Reading an antibody interface on a carrier domain-containing protein

The target, a carrier domain-containing protein: MTSTDLAAEIHEYIVATFLDGEDGEDLTHDYDLIASGVIDSLGLVRMVSHIGRLYELPVDDLDFGPDDFRSIAAITAFIGANSRALAA

The starting antibody Fv, heavy and light chains: VH: EVQLLESGPELVRLGASVKVSCKASGYTFTEDVIYWVKQSHGKSLEWIGYIMPLIDFTSYNQKFKGKATLTVDKSSSTAFMHLNSLTSEDSAVYYCARSNALDPHDEAMGYWGQGTSVTVSS VL: DIVMTQAAPSVPVTPGESVSISCRSSKSYPFEAASNSLYWFLQRPGQSPQLLIYRISNRASGVPDRFSGSGSGTAFTLRISKVEAEDVGVYYCMQMGISSVTFGGGTKLDVK

A model of the two together, with the target as the first chain:
Amino acid sequence: MTSTDLAAEIHEYIVATFLDGEDGEDLTHDYDLIASGVIDSLGLVRMVSHIGRLYELPVDDLDFGPDDFRSIAAITAFIGANSRALAA
Amino acid sequence: EVQLLESGPELVRLGASVKVSCKASGYTFTEDVIYWVKQSHGKSLEWIGYIMPLIDFTSYNQKFKGKATLTVDKSSSTAFMHLNSLTSEDSAVYYCARSNALDPHDEAMGYWGQGTSVTVSS
Amino acid sequence: DIVMTQAAPSVPVTPGESVSISCRSSKSYPFEAASNSLYWFLQRPGQSPQLLIYRISNRASGVPDRFSGSGSGTAFTLRISKVEAEDVGVYYCMQMGISSVTFGGGTKLDVK
């Protein structure tokens, strides 16, 4: 899976989950999901749980926080660096 | 069904510390966000902080940094709040509240403990 | 940090009437869905807070359909149609983010 494909998957997930399918075209990969309020505390745990399972992230062993999930670009980079499912 | 049971009322001396517990029953405690909320008598609700056991992350209201410390024991599904250096301003009811990332209803803070009354005697 | 303001500290109401409770945030939300971190709670006398409305307009489980939430931008409203005696208590709005959780000052519903 390419990083472009991964970013598109994350974009789709965020639009469907947090924006109720609204206006995903305005959601750039560098858009600040935290400062904008797209992701709150519950949303963060929900996203980490979803992504951790789907991409087989070793979340118990990783030292990370909300900043790693601040944008689609940040999330994509985090998955690419740590996914057991995408290691190639 | 999810329930949060907090520890009983505390009468403590000025300058002492107190530890409030919040025991959760449920299937997915580690995927919870556990919030702590203060309510002084006759006053509004005030957020103290939260803990995300899944990623060992805590966030505090800046007002309570240095005052409150949040921890969790995953094996017993119990969250704890430690308050230090108590003053009369710390006399309040303290609530724990819970959100669960796997709840299909997405109801943030949908479950609340019964509250723990802390009274700081001067 | 976001400040949540409930301008009315109390609202008198007669059972059977409808009432609206207002809440304003100090921060504008750039997407309508992005502002869905807005919540309403009821605290009845002597009880813990109870979630009524999550994400602006969704009723929590077990909450009667006479309660509805609306709003966008910085202005939000909880509406209670046909108020009942059991609706007495203090209503709080709340905004939830990653680094802050902020409650409004509360609005007491004074049911005659």

The site is largely helical. Target S41, L42, L44, V45, R46, V48 and S49 form one helical stretch, with I34 and P66 in other helices, and loops supply L19, E22, D26, Y31, V38, D40 and F64. Antibody residues are always marked heavy or light and are numbered sequentially along each chain. All structures and outcomes here are computer predictions of binding, not measurements. Each trial mutates the current lead, initially the starting design, and is compared with it.

1. What does heavy E31->N, in CDR-H1, do? Predicted affinity is about the same, so the current lead stays. The glutamate forms a salt bridge with target R53, whereas the neutral asparagine only grazes target V45 and S49. That bridge apparently contributes little.

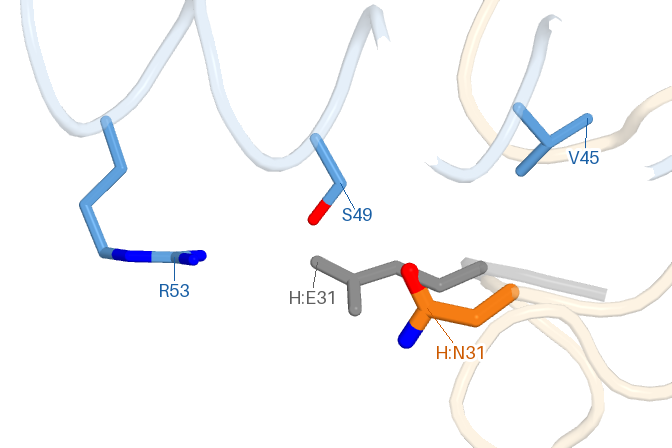
Heavy E31->N beside target V45, S49 and R53, with the old side chain gray, the new one orange and the target's residues blue. In every panel, a dashed line is a polar contact in that particular model; the discussion ignores those that don't recur across predictions.

2. How do heavy Y50->G, light A33->L and light M96->E fare together? They are strongly disfavored by the calculation and are dropped. In the current lead, heavy Y50 in CDR-H2 rests on target S41, light A33 in CDR-L1 on target L19, and light M96 in CDR-L3 on target D40. The variant cannot be placed reliably on the target. A cavity, crowding or an added charge could each be responsible, and the trial does not separate them.

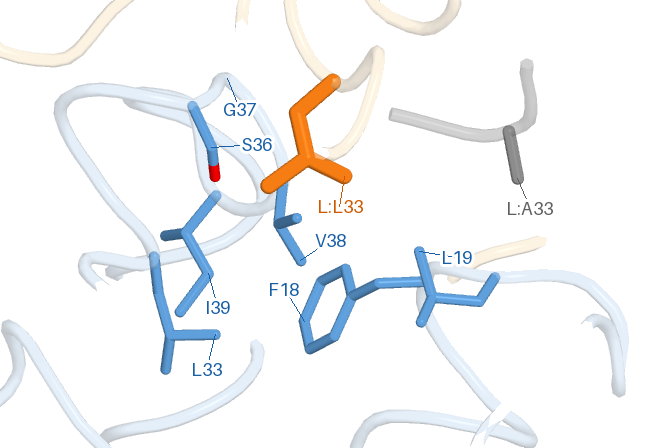
Light A33->L near target L19 and V38, with the variant laid onto the earlier design's pose.

3. What follows from heavy E31->M with heavy I55->Y, in CDR-H2? The ranking hardly moves, and neither is kept. Methionine trades the salt bridge to target R53 for packing on target V45 and S49. Tyrosine keeps isoleucine's contact with target F64, reaches V45, V48 and V59, and hydrogen-bonds to the backbone of target S49. Meanwhile heavy L54 loses target V48 and heavy A101 loses target V45, so gains and losses may cancel.

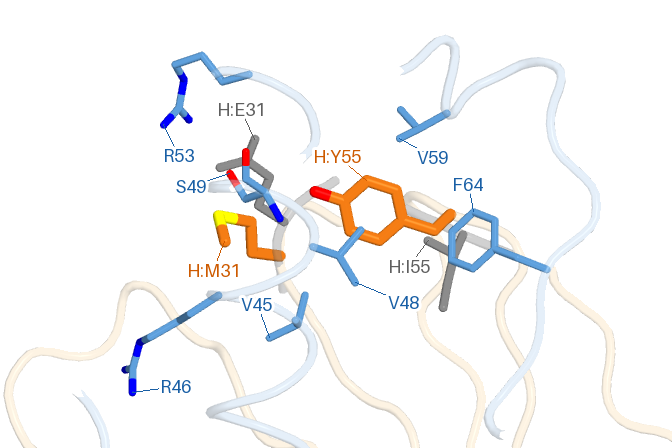
Heavy I55->Y and heavy E31->M with target V45, V48, S49, R53, V59 and F64.

4. Does light N36->D, in CDR-L1, change anything? The modelled interface deteriorates, and the asparagine stays. Neither side chain touches the target consistently, yet the pose shifts. Heavy D106 loses its salt bridge with target R46, and light K27 its hydrogen bond to the backbone of target A35. The effect looks indirect, perhaps a response to extra negative charge near an acidic target.

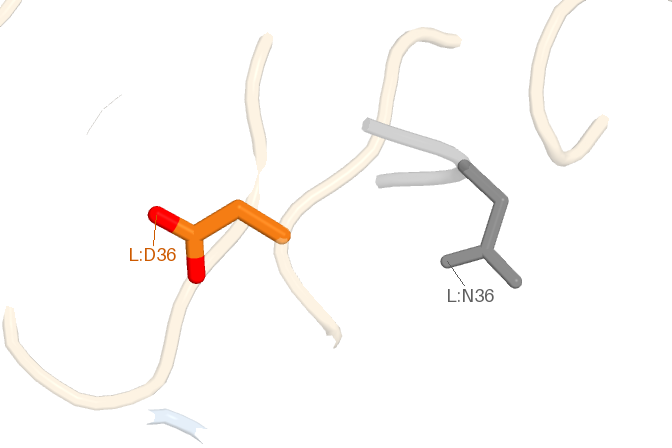
Light N36->D, with the old binder laid onto the new pose and no target residue close enough to draw.

5. What about light A34->L, in the same loop? This variant ranks lower and is set aside. Alanine sits against target V38, while leucine meets target F18 instead. Light F31 picks up target V38, and light K27 loses its bond to target A35. Leucine's particular shape may make the loop settle differently.

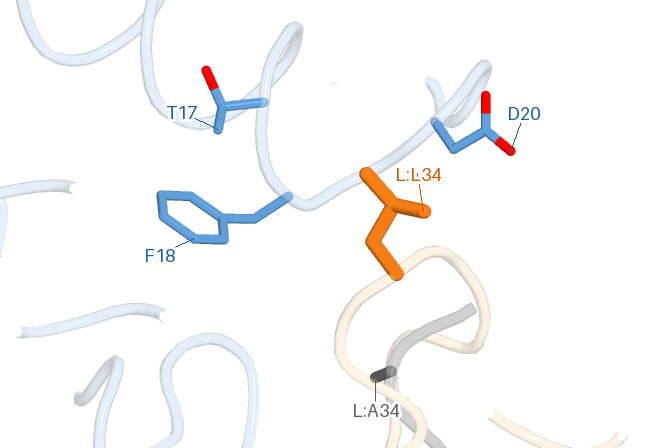
Light A34->L near target T17, F18 and D20, with the old binder laid onto the new pose.

6. Where do two tyrosines, heavy S99->Y in CDR-H3 and light F31->Y in CDR-L1, leave the design? Predicted affinity is lower, so both are discarded. The heavy tyrosine keeps serine's packing on target L42 and adds a hydrogen bond to target R46. The light one keeps target D26 and Y31, hydrogen-bonds to that D26, and reaches target L19 and V38. Although light M96 loses target D40, the contacts do not readily explain the decline. A busier interface need not rank higher.

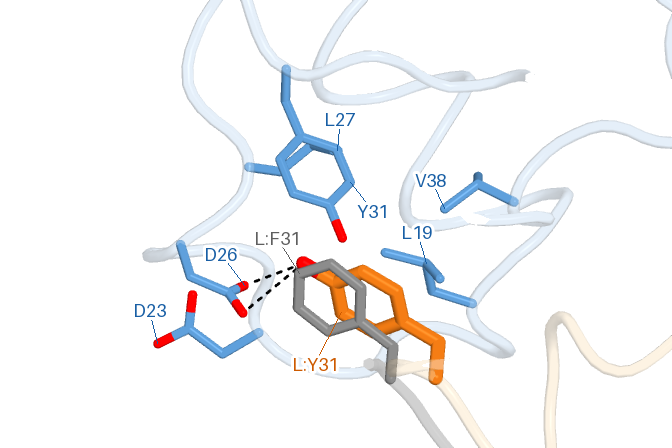
Light F31->Y among target L19, D26, Y31 and V38.

7. How does heavy E31->I compare? The calculation is essentially indifferent, and the current lead stands. Isoleucine gives up the salt bridge with target R53 and only brushes target V45 and S49. With acidic, polar and hydrophobic residues ranking alike, this position seems permissive.

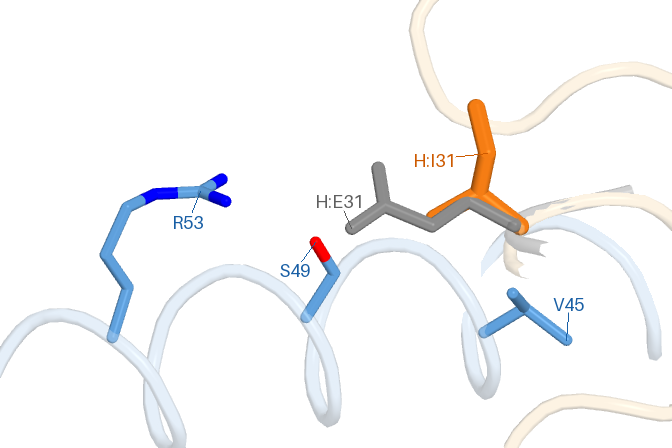
Heavy E31->I beside target V45, S49 and R53.

8. What comes of combining heavy Y35->G, heavy I55->T and light G97->S? The design ranks far lower, and none is carried forward. Before the change, heavy Y35 in CDR-H1 hydrogen-bonds to target S41, light G97 in CDR-L3 bonds backbone to backbone with the same serine, and heavy I55 leans on target F64. Afterwards no dependable pose emerges. Disturbing target S41's partners in both chains is a plausible cause, but no mutation is isolated.

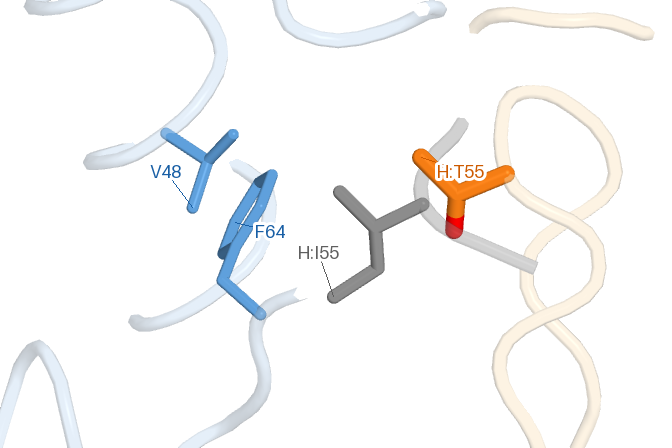
Heavy I55->T near target V48 and F64, with the variant laid onto the earlier design's pose.

9. What is the effect of heavy L54->D, in CDR-H2? It is disfavored by the calculation, and leucine remains. Leucine covers target V48 and S49, whereas aspartate leaves them and makes only faint contact with target D60. Heavy I55 takes up target V48, evidently without compensating. A carboxylate is probably a poor match for a greasy patch with another acid nearby.

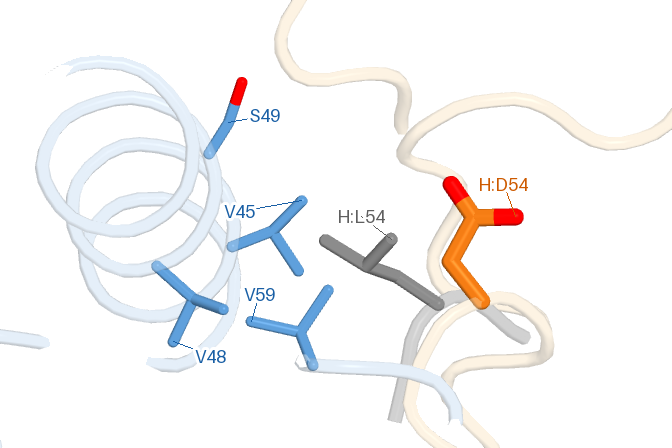
Heavy L54->D with target V45, V48, S49 and V59.

10. And light P30->M, in CDR-L1? The modelled interface improves, and this becomes the current lead. Proline scarcely reaches target Y31 and S36, but methionine lies against target D26 and Y31, and light S37 gains packing on target D40. A long, flexible, nonpolar side chain suits an aromatic neighbor, which likely explains the gain, though removing proline may also relax the loop.

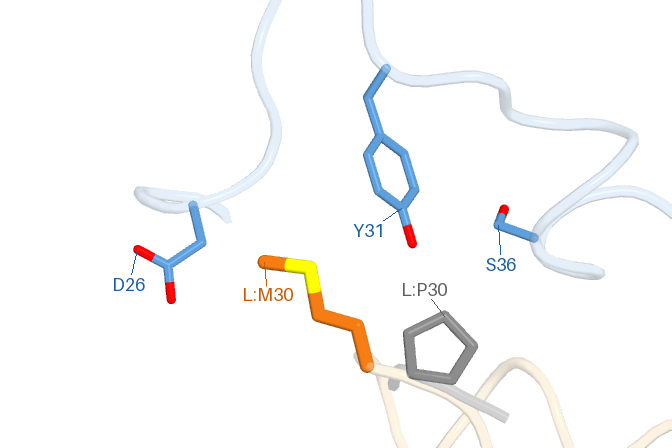
Light P30->M with target D26, Y31 and S36.

11. What happens with heavy P104->D, in CDR-H3, and light E32->K, in CDR-L1? The pair ranks lower and is not kept. Heavy position 104 has no lasting target contact either way. Light position 32 hydrogen-bonds through its backbone to target E22 both before and after, while light Y29 loses target G37. These contacts explain little; losing the proline might loosen CDR-H3, but that is conjecture.

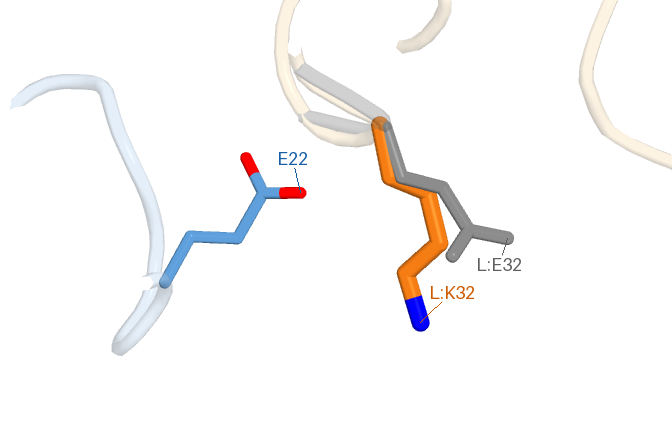
Light E32->K beside target E22.

12. How does CDR-L3 respond to light M96->E, light I98->V and light S99->Y? Predicted affinity is higher, and all three enter the current lead. Where methionine packs on target D40, glutamate hydrogen-bonds to and packs on target S41, despite lying near D40's like charge. Valine keeps isoleucine's contacts with target I34, D40 and L44, exchanging I39 for P66. Serine hardly meets target I34, whereas tyrosine packs there and hydrogen-bonds to target D67 and R70. The credit belongs to the set, which also shows that the glutamate, seen in trial 2, can be accommodated.

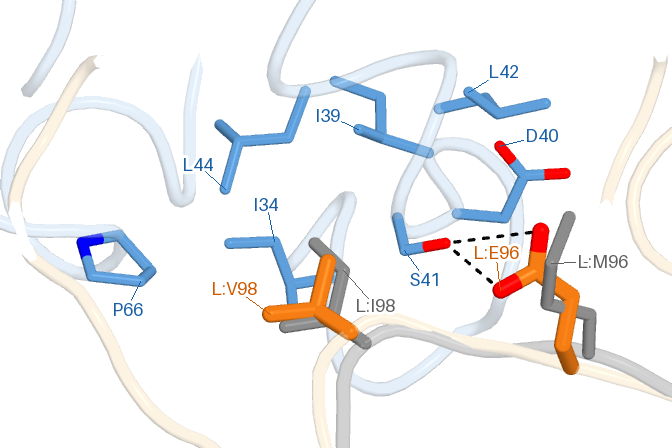
Light I98->V and light M96->E with target I34, I39, D40, S41, L44 and P66.

13. Does heavy E107->D, in CDR-H3, matter? Predicted affinity is little changed, so the glutamate stays. It only skims target L42, and the shorter aspartate has no regular contact. Heavy L54 also slips off target V48 without evident cost. Heavy position 107 appears peripheral.

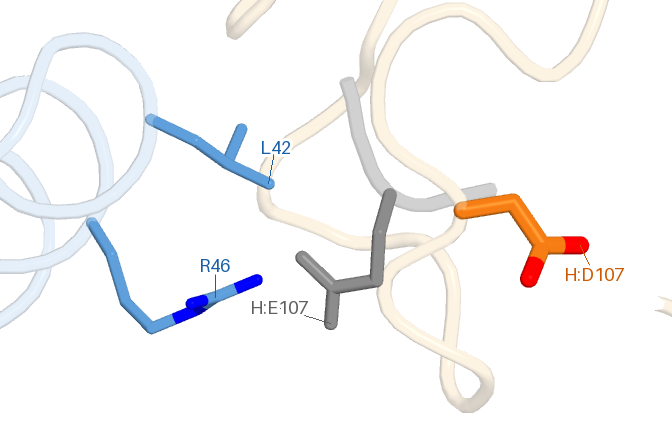
Heavy E107->D near target L42 and R46.

14. What do heavy Y35->K, heavy Y50->L and light A34->I produce? The variant ranks about level, leaving the current lead in place. The tyrosines' hydrogen bond and packing on target S41 dwindle to glancing contacts, while light G97 gains a backbone bond to that serine. Isoleucine keeps target V38 and swaps target G37 for L19. Neither tyrosine seems indispensable here, and bulk alone seems an insufficient explanation for trial 5.

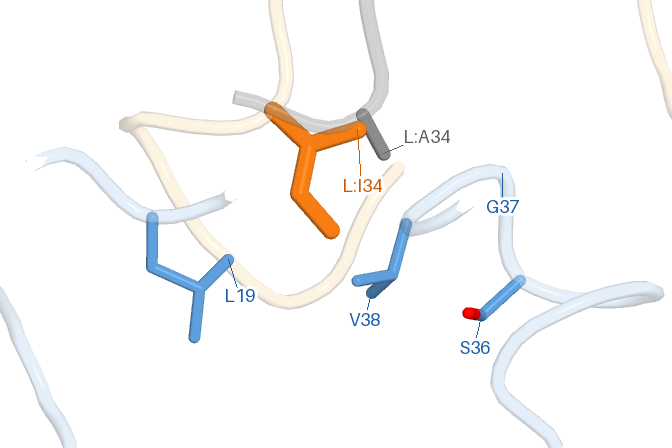
Light A34->I with target L19, S36, G37 and V38.

15. How are heavy I55->K, heavy E107->S and light R55->N, in CDR-L2, received? The modelled interface deteriorates, and all are dropped. Lysine keeps target F64, loses P66 and hydrogen-bonds to the backbone of target V59 and L62. Serine, like glutamate, only grazes target L42. Asparagine escapes arginine's proximity to the like-charged target R46 but forfeits its salt bridge with target D40. That loss, or a charge beside hydrophobic residues, could account for the decline.

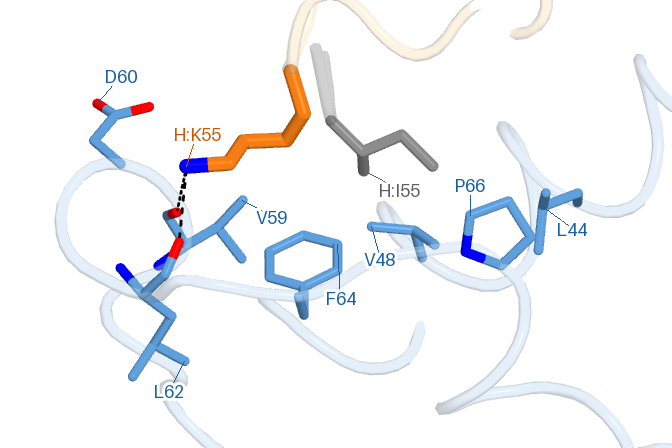
Heavy I55->K with target V59, L62, F64 and P66.

16. What results from heavy D32->A, in CDR-H1, with light E32->K? The pair is favored by the calculation and becomes the current lead. Heavy position 32 makes no persistent target contact in either form. The lysine keeps the backbone hydrogen bond to target E22 and replaces a like-charge encounter with packing. Heavy H105 gains target R46 and heavy L54 gains target V45, while heavy A101 loses its contacts with both. Shedding negative charge plausibly suits this acidic target, but the same lysine ranks lower in trial 11's combination, so it cannot take sole credit.

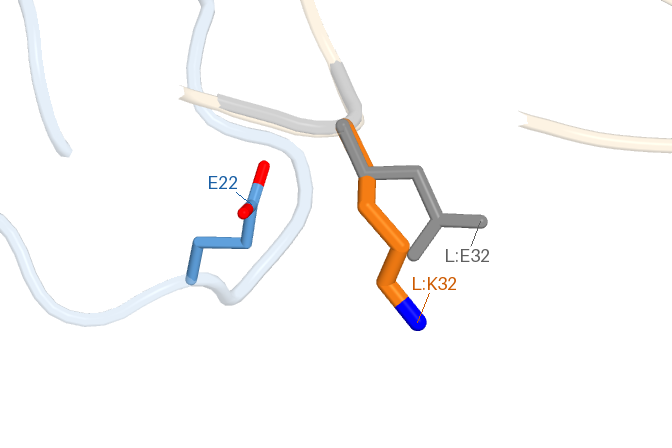
Light E32->K next to target E22.

17. Where do heavy I55->L and light A34->G lead? The modelled interface is about as good as before, and neither is adopted. Leucine keeps target V48 and F64 and exchanges P66 for L44, a similarly hydrophobic arrangement. Glycine retains only a light touch on target G37 and V38, where alanine packs. Light K27 loses target S36 as light Y29 gains it, so the changes may balance.

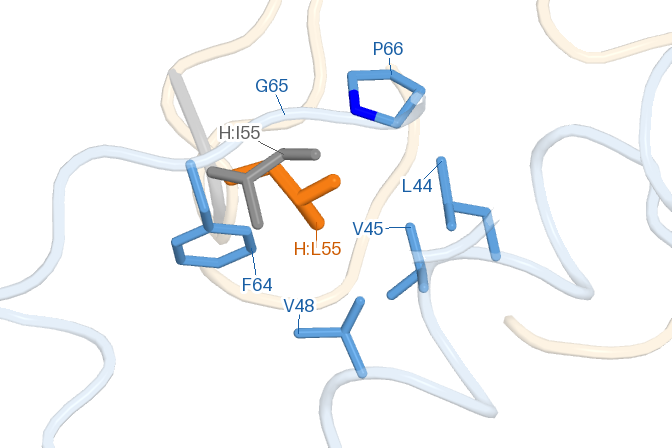
Heavy I55->L with target L44, V48, F64 and P66.

The best design is that of trial 16, carrying heavy D32->A and light P30->M, E32->K, M96->E, I98->V and S99->Y. It ranks far higher than the start, and its interface is predicted with confidence.

Its sequences are: VH: EVQLLESGPELVRLGASVKVSCKASGYTFTEAVIYWVKQSHGKSLEWIGYIMPLIDFTSYNQKFKGKATLTVDKSSSTAFMHLNSLTSEDSAVYYCARSNALDPHDEAMGYWGQGTSVTVSS VL: DIVMTQAAPSVPVTPGESVSISCRSSKSYMFKAASNSLYWFLQRPGQSPQLLIYRISNRASGVPDRFSGSGSGTAFTLRISKVEAEDVGVYYCMQEGVYSVTFGGGTKLDVK

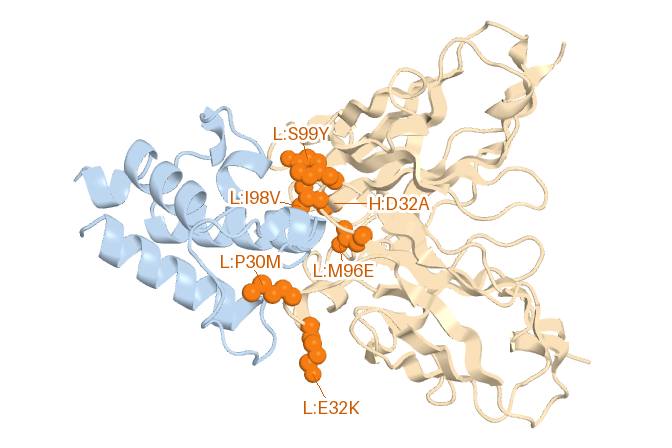
The whole final complex, with the target pale blue, the binder pale orange and side chains that differ from the start as orange spheres.

What does this target want from a binder? The predictions favor hydrophobic cover for target L44, V45, V48, F64 and P66, supplied by heavy M52, L54, I55 and F57. Around target D40 and S41 they favor polar partners: light S37 and R55 for the aspartate, and light E96 and heavy Y35 for the serine, although that tyrosine can be replaced in some combinations. Light V98 and Y99 add a compact hydrophobe and an aromatic ring against target I34 and P66, with a hydrogen bond to target D67.

In CDR-L1, the best-isolated predicted gain is a long nonpolar side chain at light position 30, against target D26 and Y31. Beside it, light F31 and A33 cover target L19, light K32 meets target E22, and light N36 hydrogen-bonds to target D20. Heavy position 31 appears to offer considerable freedom.

The predictions argue against aspartate at heavy 54 or light 36, and against leucine at light 34. They also advise caution with glycine at heavy 35 or 50, and with giving up light R55, though those changes are seen only alongside others.